The target is a DUF3859 domain-containing protein from Persicobacter.

Target sequence: MARKKKTAEVQMINYGEYEKWDREQLSLPDFKKLTDRVPAELDREFGYVLKISKGKGKRITFRIEHPGVKDEAGRVRPPFTGEVPINKNEYLFYLGDSVFGPTIEDKIGPWRMVTYIDGEQVADKTIYVDPV

Starting nanobody, numbered sequentially along the chain: EVKLVESGGGLVQPGGSLRLSCAASGSISSFPLMGWYRQTPGKQRDLVADIKGNGSTSYGDSVKGRFTISRDNTKNTVYLQMNSLKPEDTAVYYCYGRFYGGEGYWGQGTQVTVSS

Predicted starting complex, target first:
Amino acid sequence: MARKKKTAEVQMINYGEYEKWDREQLSLPDFKKLTDRVPAELDREFGYVLKISKGKGKRITFRIEHPGVKDEAGRVRPPFTGEVPINKNEYLFYLGDSVFGPTIEDKIGPWRMVTYIDGEQVADKTIYVDPV
Amino acid sequence: EVKLVESGGGLVQPGGSLRLSCAASGSISSFPLMGWYRQTPGKQRDLVADIKGNGSTSYGDSVKGRFTISRDNTKNTVYLQMNSLKPEDTAVYYCYGRFYGGEGYWGQGTQVTVSS
């Protein structure tokens, strides 16, 4: 028989702009600025960090609703999605994206970033990429 | 448990090509960043190429225009196509992935040797 499991607790630690992923260290991008807006400049990294407690054994899913990012054929891509297992009872989770090439214009607009744990929505934050 | 397994290394003549594969035991959608590093004896690992979940790529200066990184979510695999290989590309190539929690995972490495 399954025993009652601890309910996951979620706190948004910060949101806004972050430094780029450090490719030499095993760490999350460093937090740069609390904001819901970033300029449309190449390589700007944005999102949020959740502190998830009592979540070991649960599964994160997420959705990033971008403003109309196109593939090479000029077709609008579906929302970006993914899944992440939670491997420990104190887990920092970064959900983010960046202003990336080859075209900046299709990254301008709202980036709605939604996170679920075992199907229950635990975060819903929109970061705006503004024209420069 | 997450495992990254490289394949496709070997011996090749200068000017030749190789394709490396890195298979993940879990979903590669768990990795906002995946890529390849290489190491020669006595040196630190150098970035070869990486790819974000959104498809954005980055390359080390010495491989730009010769190497192409790609990912295939249906096969749960990241690829490195290496063209126009040079003796200085000789190294152990490591697959690398980062979880959204910041955890880094390394493969065991695959040897690439470009004989002059």

All structures and binding outcomes here are computed predictions rather than measurements.

The first trial puts asparagine in place of Glu103, a residue in the binder's CDR3 loop that only grazes target Lys88 and Tyr91. With this change, the binder's predicted hold loosens sharply. No reliable pose emerges, but losing a negative charge near Lys88 may contribute.

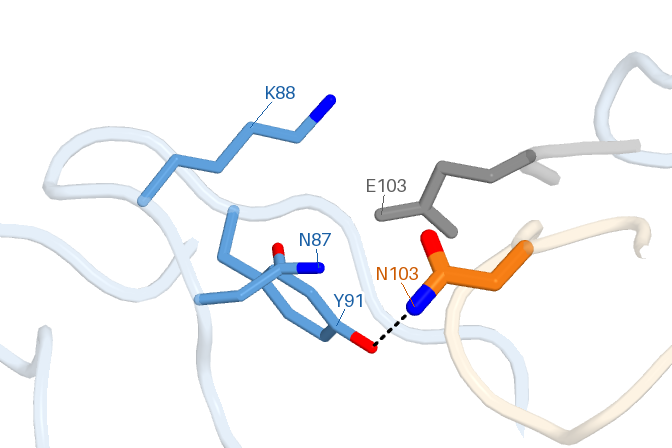
Asparagine (orange) in place of Glu103 (gray), with target Asn87, Lys88 and Tyr91 in blue. These views use one predicted model apiece and draw its polar contacts as dashes; the text counts only contacts that most of the models share.

Next comes lysine in place of Ser30, which makes no consistent target contact. This CDR1 change strongly disfavors predicted binding. The variant cannot be placed with confidence, and the contacts do not explain why.

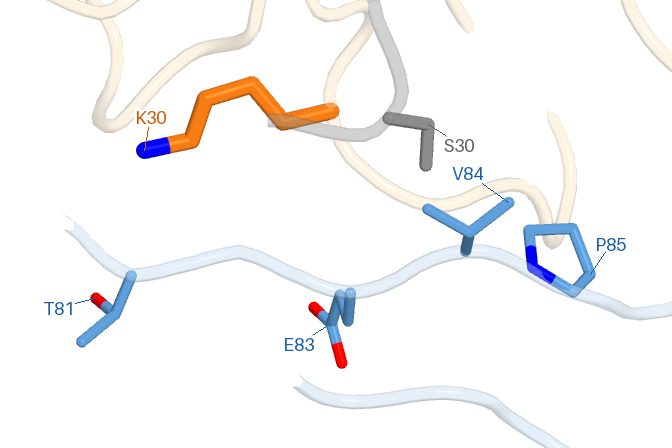
Lysine in place of Ser30, overlaid on the parent's pose, with target Thr81, Glu83, Val84 and Pro85.

The third trial combines alanine in place of Pro32 (CDR1), arginine in place of Ser56 (CDR2) and proline in place of Gly104 (CDR3). The old residues respectively rest on target Trp21, lie against Phe100 and brush Leu26. The combination is predicted to be very detrimental to binding. It yields no dependable pose, and no single change can be blamed.

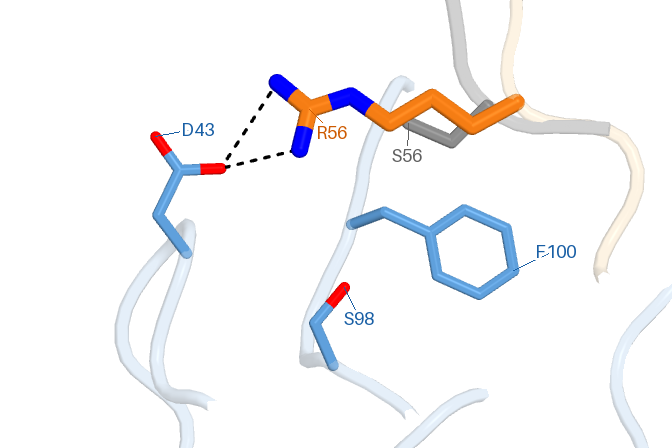
Arginine in place of Ser56, with target Asp43, Ser98 and Phe100.

In CDR1, tyrosine goes in place of Ser27, which lightly touches target Glu83. This variant is predicted to engage the target far less strongly than the parent. Its placement is uncertain; perhaps the ring is too bulky here.

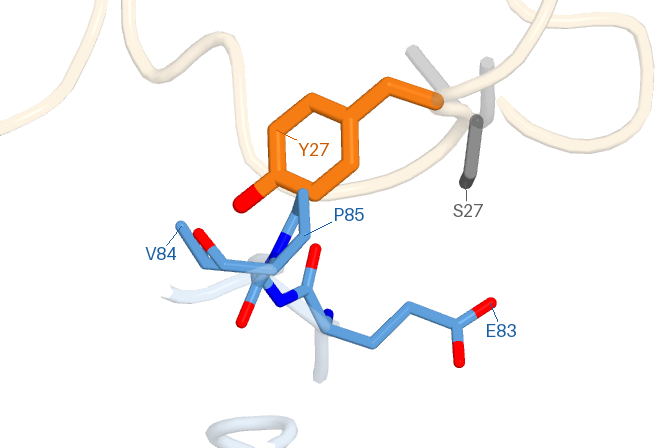
Tyrosine in place of Ser27, overlaid on the parent's pose, with target Glu83, Val84 and Pro85.

The fifth trial puts alanine in place of Pro32 and, in CDR3, alanine in place of Phe99 and serine in place of Gly101. In the parent, Pro32 meets target Trp21, Phe99 covers target Val84 and Pro85, and the Gly101 backbone hydrogen-bonds to target Tyr91. The computed verdict is beneficial, and this variant becomes the parent.

Ala32 keeps the Trp21 contact, Ala99 just grazes that ring, and Ser101 lies against Tyr91. Binder Ser29 trades a hydrogen bond to target Glu83 for contact with Pro85, while binder Ser30 meets target Gly82 and pairs backbone to backbone with Glu83. Binder Lys52 loses its links to target Glu45 and Ser98. Removing the phenyl ring may let CDR1 settle along the target strand, though the three changes share the credit.

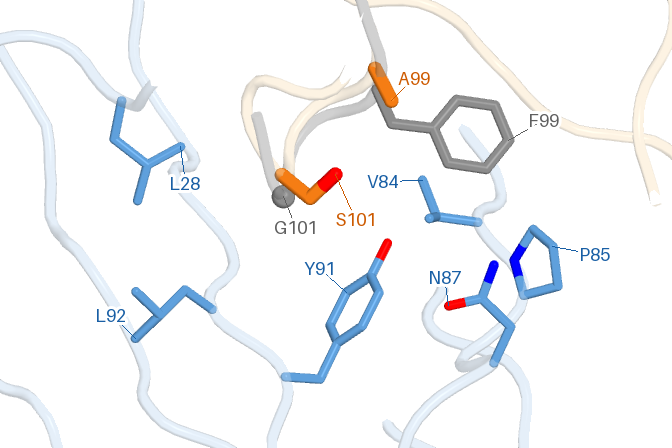
Serine in place of Gly101 and alanine in place of Phe99, with target Val84, Pro85 and Tyr91.

Lysine now goes in place of Arg98 in CDR3, which leans on target Trp21 and hydrogen-bonds to the Asp22 backbone. After this change, predicted affinity is higher, and the variant becomes the parent. Lys98 keeps both contacts, adding packing against target Arg23 and a hydrogen bond to the Gln25 backbone. Its compact charged tip probably fits among this loop's carbonyls better than arginine's broad, flat group.

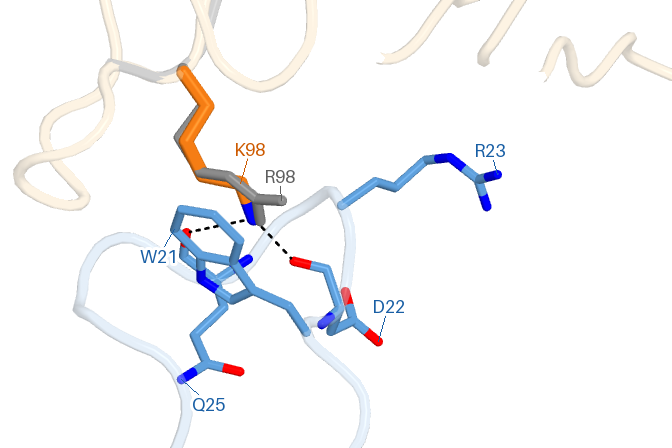
Lysine in place of Arg98, with target Trp21, Asp22, Arg23 and Gln25.

The seventh trial puts proline in place of Leu33, a CDR1 residue resting against target Arg23. With proline, the modelled hold loosens greatly. Pro33 has no lasting contact, the pose shifts, and CDR1 loses contacts with target Arg59, Gly82 and Pro85. Proline restricts the backbone and lacks an amide hydrogen, so it may distort the loop.

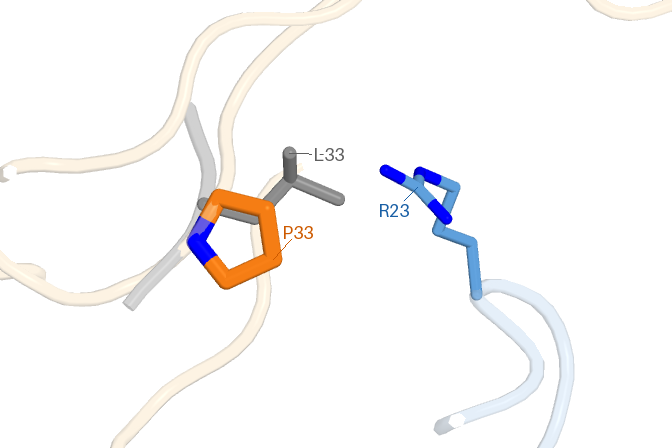
Proline in place of Leu33, with target Arg23.

Three CDR3 changes follow together: tryptophan in place of Tyr100, leucine in place of Ser101 and tyrosine in place of Gly102. Tyr100 nestles among target Phe62, Val84 and Phe93 and pairs its backbone with that of Tyr94. Ser101 touches target Tyr91, and Gly102 skims the target's Trp21 loop. Together the changes strongly disfavor predicted binding.

In a shifted pose, Trp100 retains only Val84. Leu101 and Tyr102 find contacts around target Leu28, but CDR1 loses its backbone pairing, and binder Lys52 approaches the like charge of target Arg23. The added bulk plausibly pushes the binder out of register.

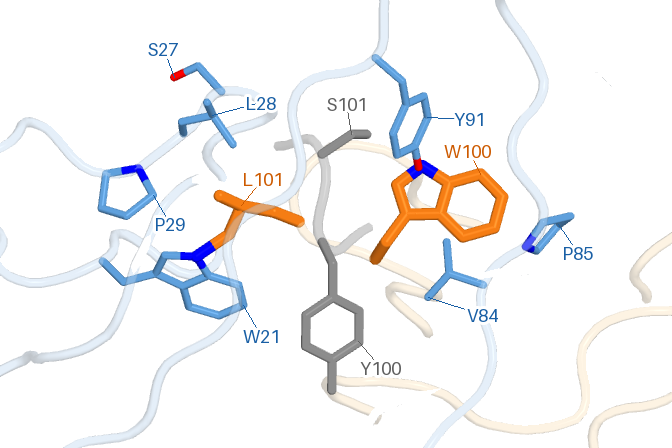
Tryptophan in place of Tyr100 and leucine in place of Ser101, with target Ser27, Leu28, Pro29, Val84 and Tyr91.

The ninth trial puts aspartate in place of Glu103, which in this parent forms a salt bridge with target Lys88. The change is predicted to be roughly neutral for binding, and the parent stays. Asp103 keeps the bridge. Alongside the asparagine result in the starting design, this suggests that charge matters more than length here.

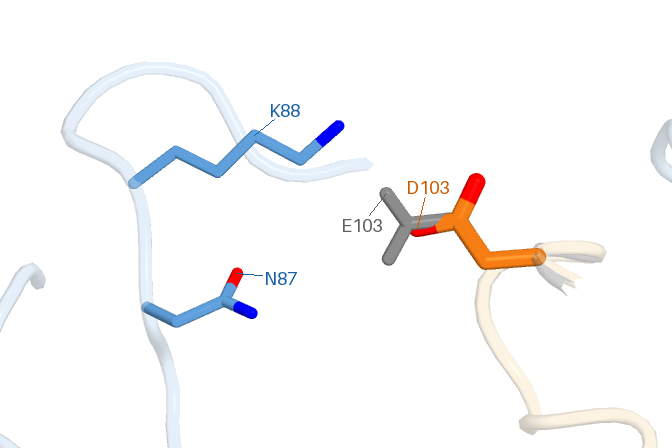
Aspartate in place of Glu103, with target Asn87 and Lys88.

In CDR2, glutamine goes in place of Ser58, which hydrogen-bonds to target Arg23. This variant is expected to engage the target less strongly than the parent. Gln58 touches Arg23 but loses the bond, probably because its longer side chain misplaces the acceptor.

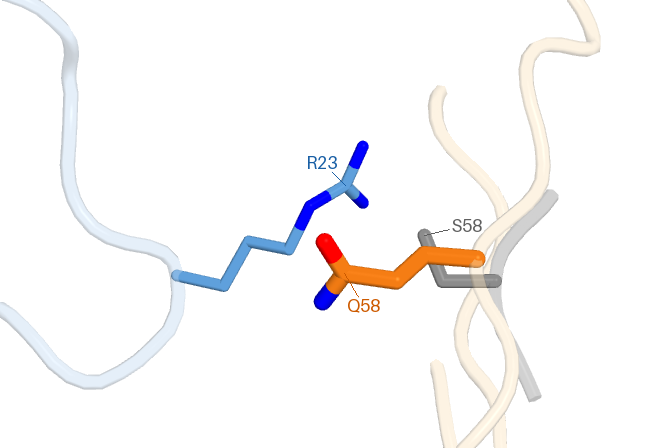
Glutamine in place of Ser58, with target Arg23.

The eleventh trial combines glycine in place of Asp50, leucine in place of Ser58 and isoleucine in place of Tyr100. The two CDR2 residues hold target Arg23 by a salt bridge and a hydrogen bond, while Tyr100 occupies the hydrophobic patch around target Phe93. The computed verdict is severely detrimental. No credible pose remains; two anchoring sites are altered at once, and their effects cannot be separated.

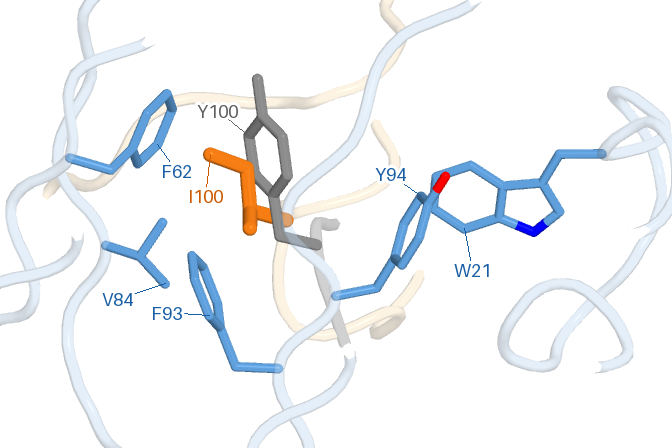
Isoleucine in place of Tyr100, overlaid on the parent's pose, with target Phe62, Val84, Phe93 and Tyr94.

Next is glutamine in place of Lys98, which contacts target Trp21 and Arg23 and bonds to the Asp22 and Gln25 backbones. After this change, predicted affinity is lower. Gln98 lies against target Trp21 and Ser27 and bonds to the Leu26 backbone instead, while CDR1 contacts rearrange. A neutral amide probably holds the loop's carbonyls less well than lysine's ammonium group.

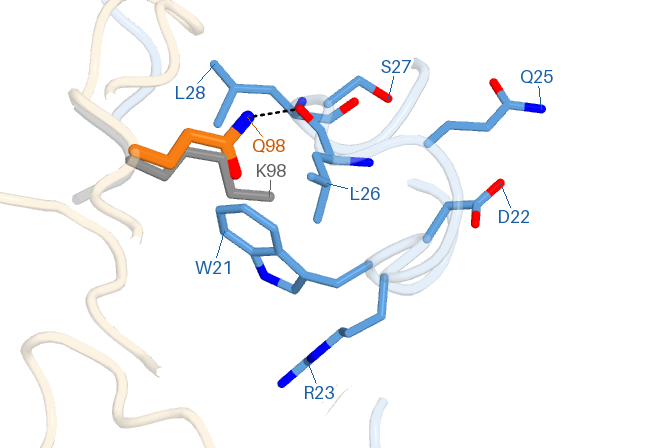
Glutamine in place of Lys98, with target Trp21, Asp22, Gln25, Leu26 and Ser27.

The thirteenth trial puts serine in place of Tyr100, whose ring contacts target Phe62, Val84 and Phe93. With serine, the predicted hold loosens drastically. No trustworthy pose is found. A small polar residue presumably leaves the patch uncovered, and the tryptophan and isoleucine variants, though confounded by other changes, hint that shape matters too.

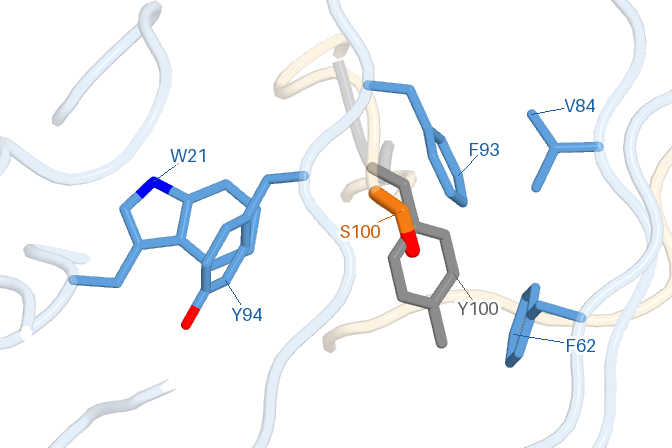
Serine in place of Tyr100, with target Phe62, Val84, Phe93 and Tyr94.

Glycine in place of Asp50, the salt-bridge partner of target Arg23, is now tried alone. This change heavily disfavors modelled binding. The binder finds no convincing placement, which suggests that the charge pair is important, although glycine could also destabilize the local backbone.

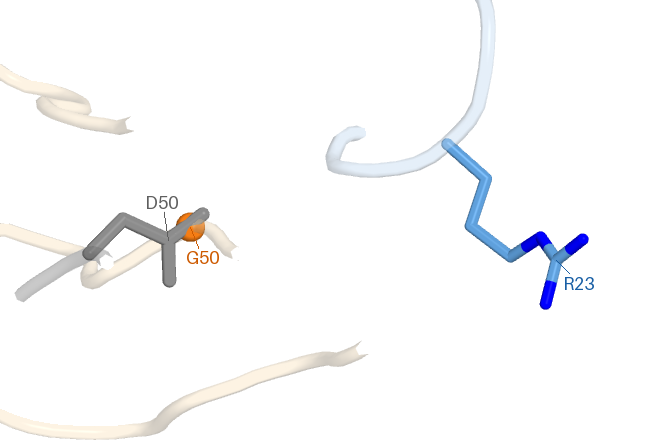
Glycine in place of Asp50, with target Arg23.

The fifteenth trial restores the starting CDR3: arginine in place of Lys98, phenylalanine in place of Ala99 and glycine in place of Ser101. The parent's residues respectively grip the target's Trp21 loop, graze Trp21 and rest on Tyr91. The reversal is predicted to be highly detrimental to binding.

Arg98 bonds to the backbones of target Asp22 and Ser27 but not Gln25, while Phe99 and Gly101 make only glancing contacts. Binder Lys52 regains target Glu45, but CDR1 loses target Arg59 and Gly82. Since only Ala32 still differs from the start, that change alone seems unable to account for the earlier gains.

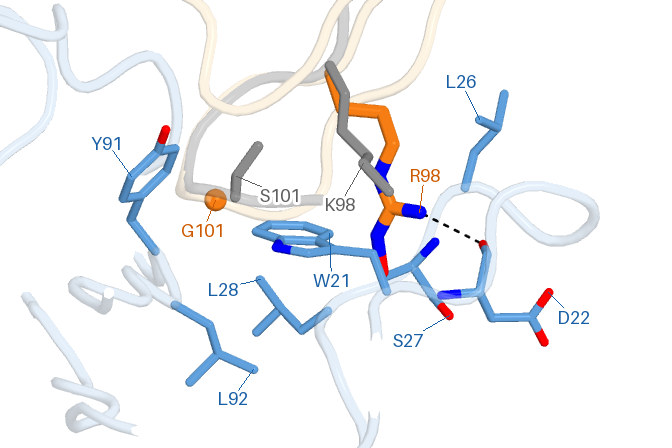
Arginine in place of Lys98 and glycine in place of Ser101, with target Trp21, Asp22, Ser27 and Tyr91.

Proline in place of Gly104, which brushes target Leu26, is then tested by itself. This variant is predicted to engage the target about as strongly as the parent, which is kept. Pro104 sits against Leu26, while CDR1 gains some contacts and loses others, perhaps in even trade. This casts suspicion on Arg56 in the third trial, although that trial had a different parent.

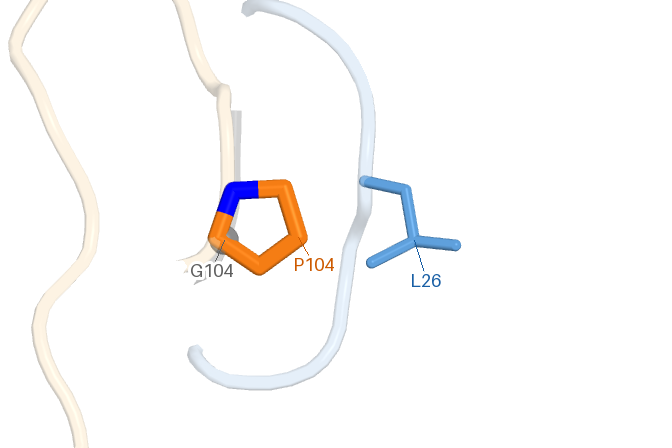
Proline in place of Gly104, with target Leu26.

The best design comes from the sixth trial and carries Ala32, Lys98, Ala99 and Ser101. Its interface is confidently modelled, and its predicted binding is far better than that of the starting design.

Final sequence: EVKLVESGGGLVQPGGSLRLSCAASGSISSFALMGWYRQTPGKQRDLVADIKGNGSTSYGDSVKGRFTISRDNTKNTVYLQMNSLKPEDTAVYYCYGKAYSGEGYWGQGTQVTVSS

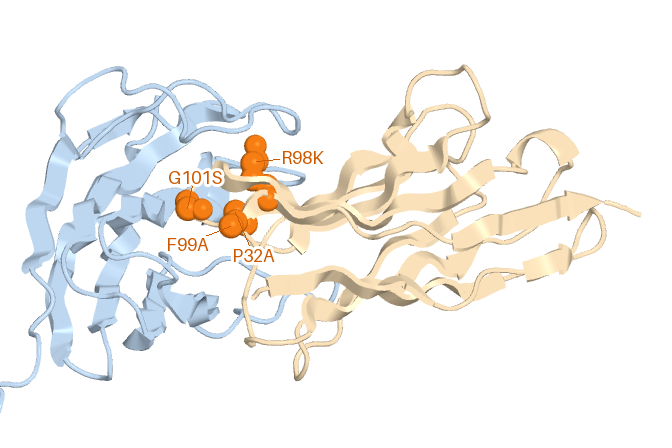
The final complex, with the target pale blue, the binder pale orange and the changed side chains as orange spheres.

The predictions favor a binder that holds both the target's hydrophobic patch and its Trp21 loop. For the patch, formed by Phe62, Val84 and Phe93, they favor tyrosine at binder position 100. For the loop, they favor lysine at 98 to bond to the backbone, with acidic Asp50, short polar Ser58 and nonpolar Leu33 around target Arg23. Either acidic residue at 103 suits target Lys88. Small residues at 32, 99 and 101 are favored as a set, alongside backbone pairing between binder Ser30 and target Glu83. Binder Asn54 and Ser56 also contact the region around target Phe100, though neither is tested alone.

The predictions argue against large side chains at binder positions 27 and 30, proline at 33, added bulk across 100 to 102, and removing the charge at 50, 98 or 103.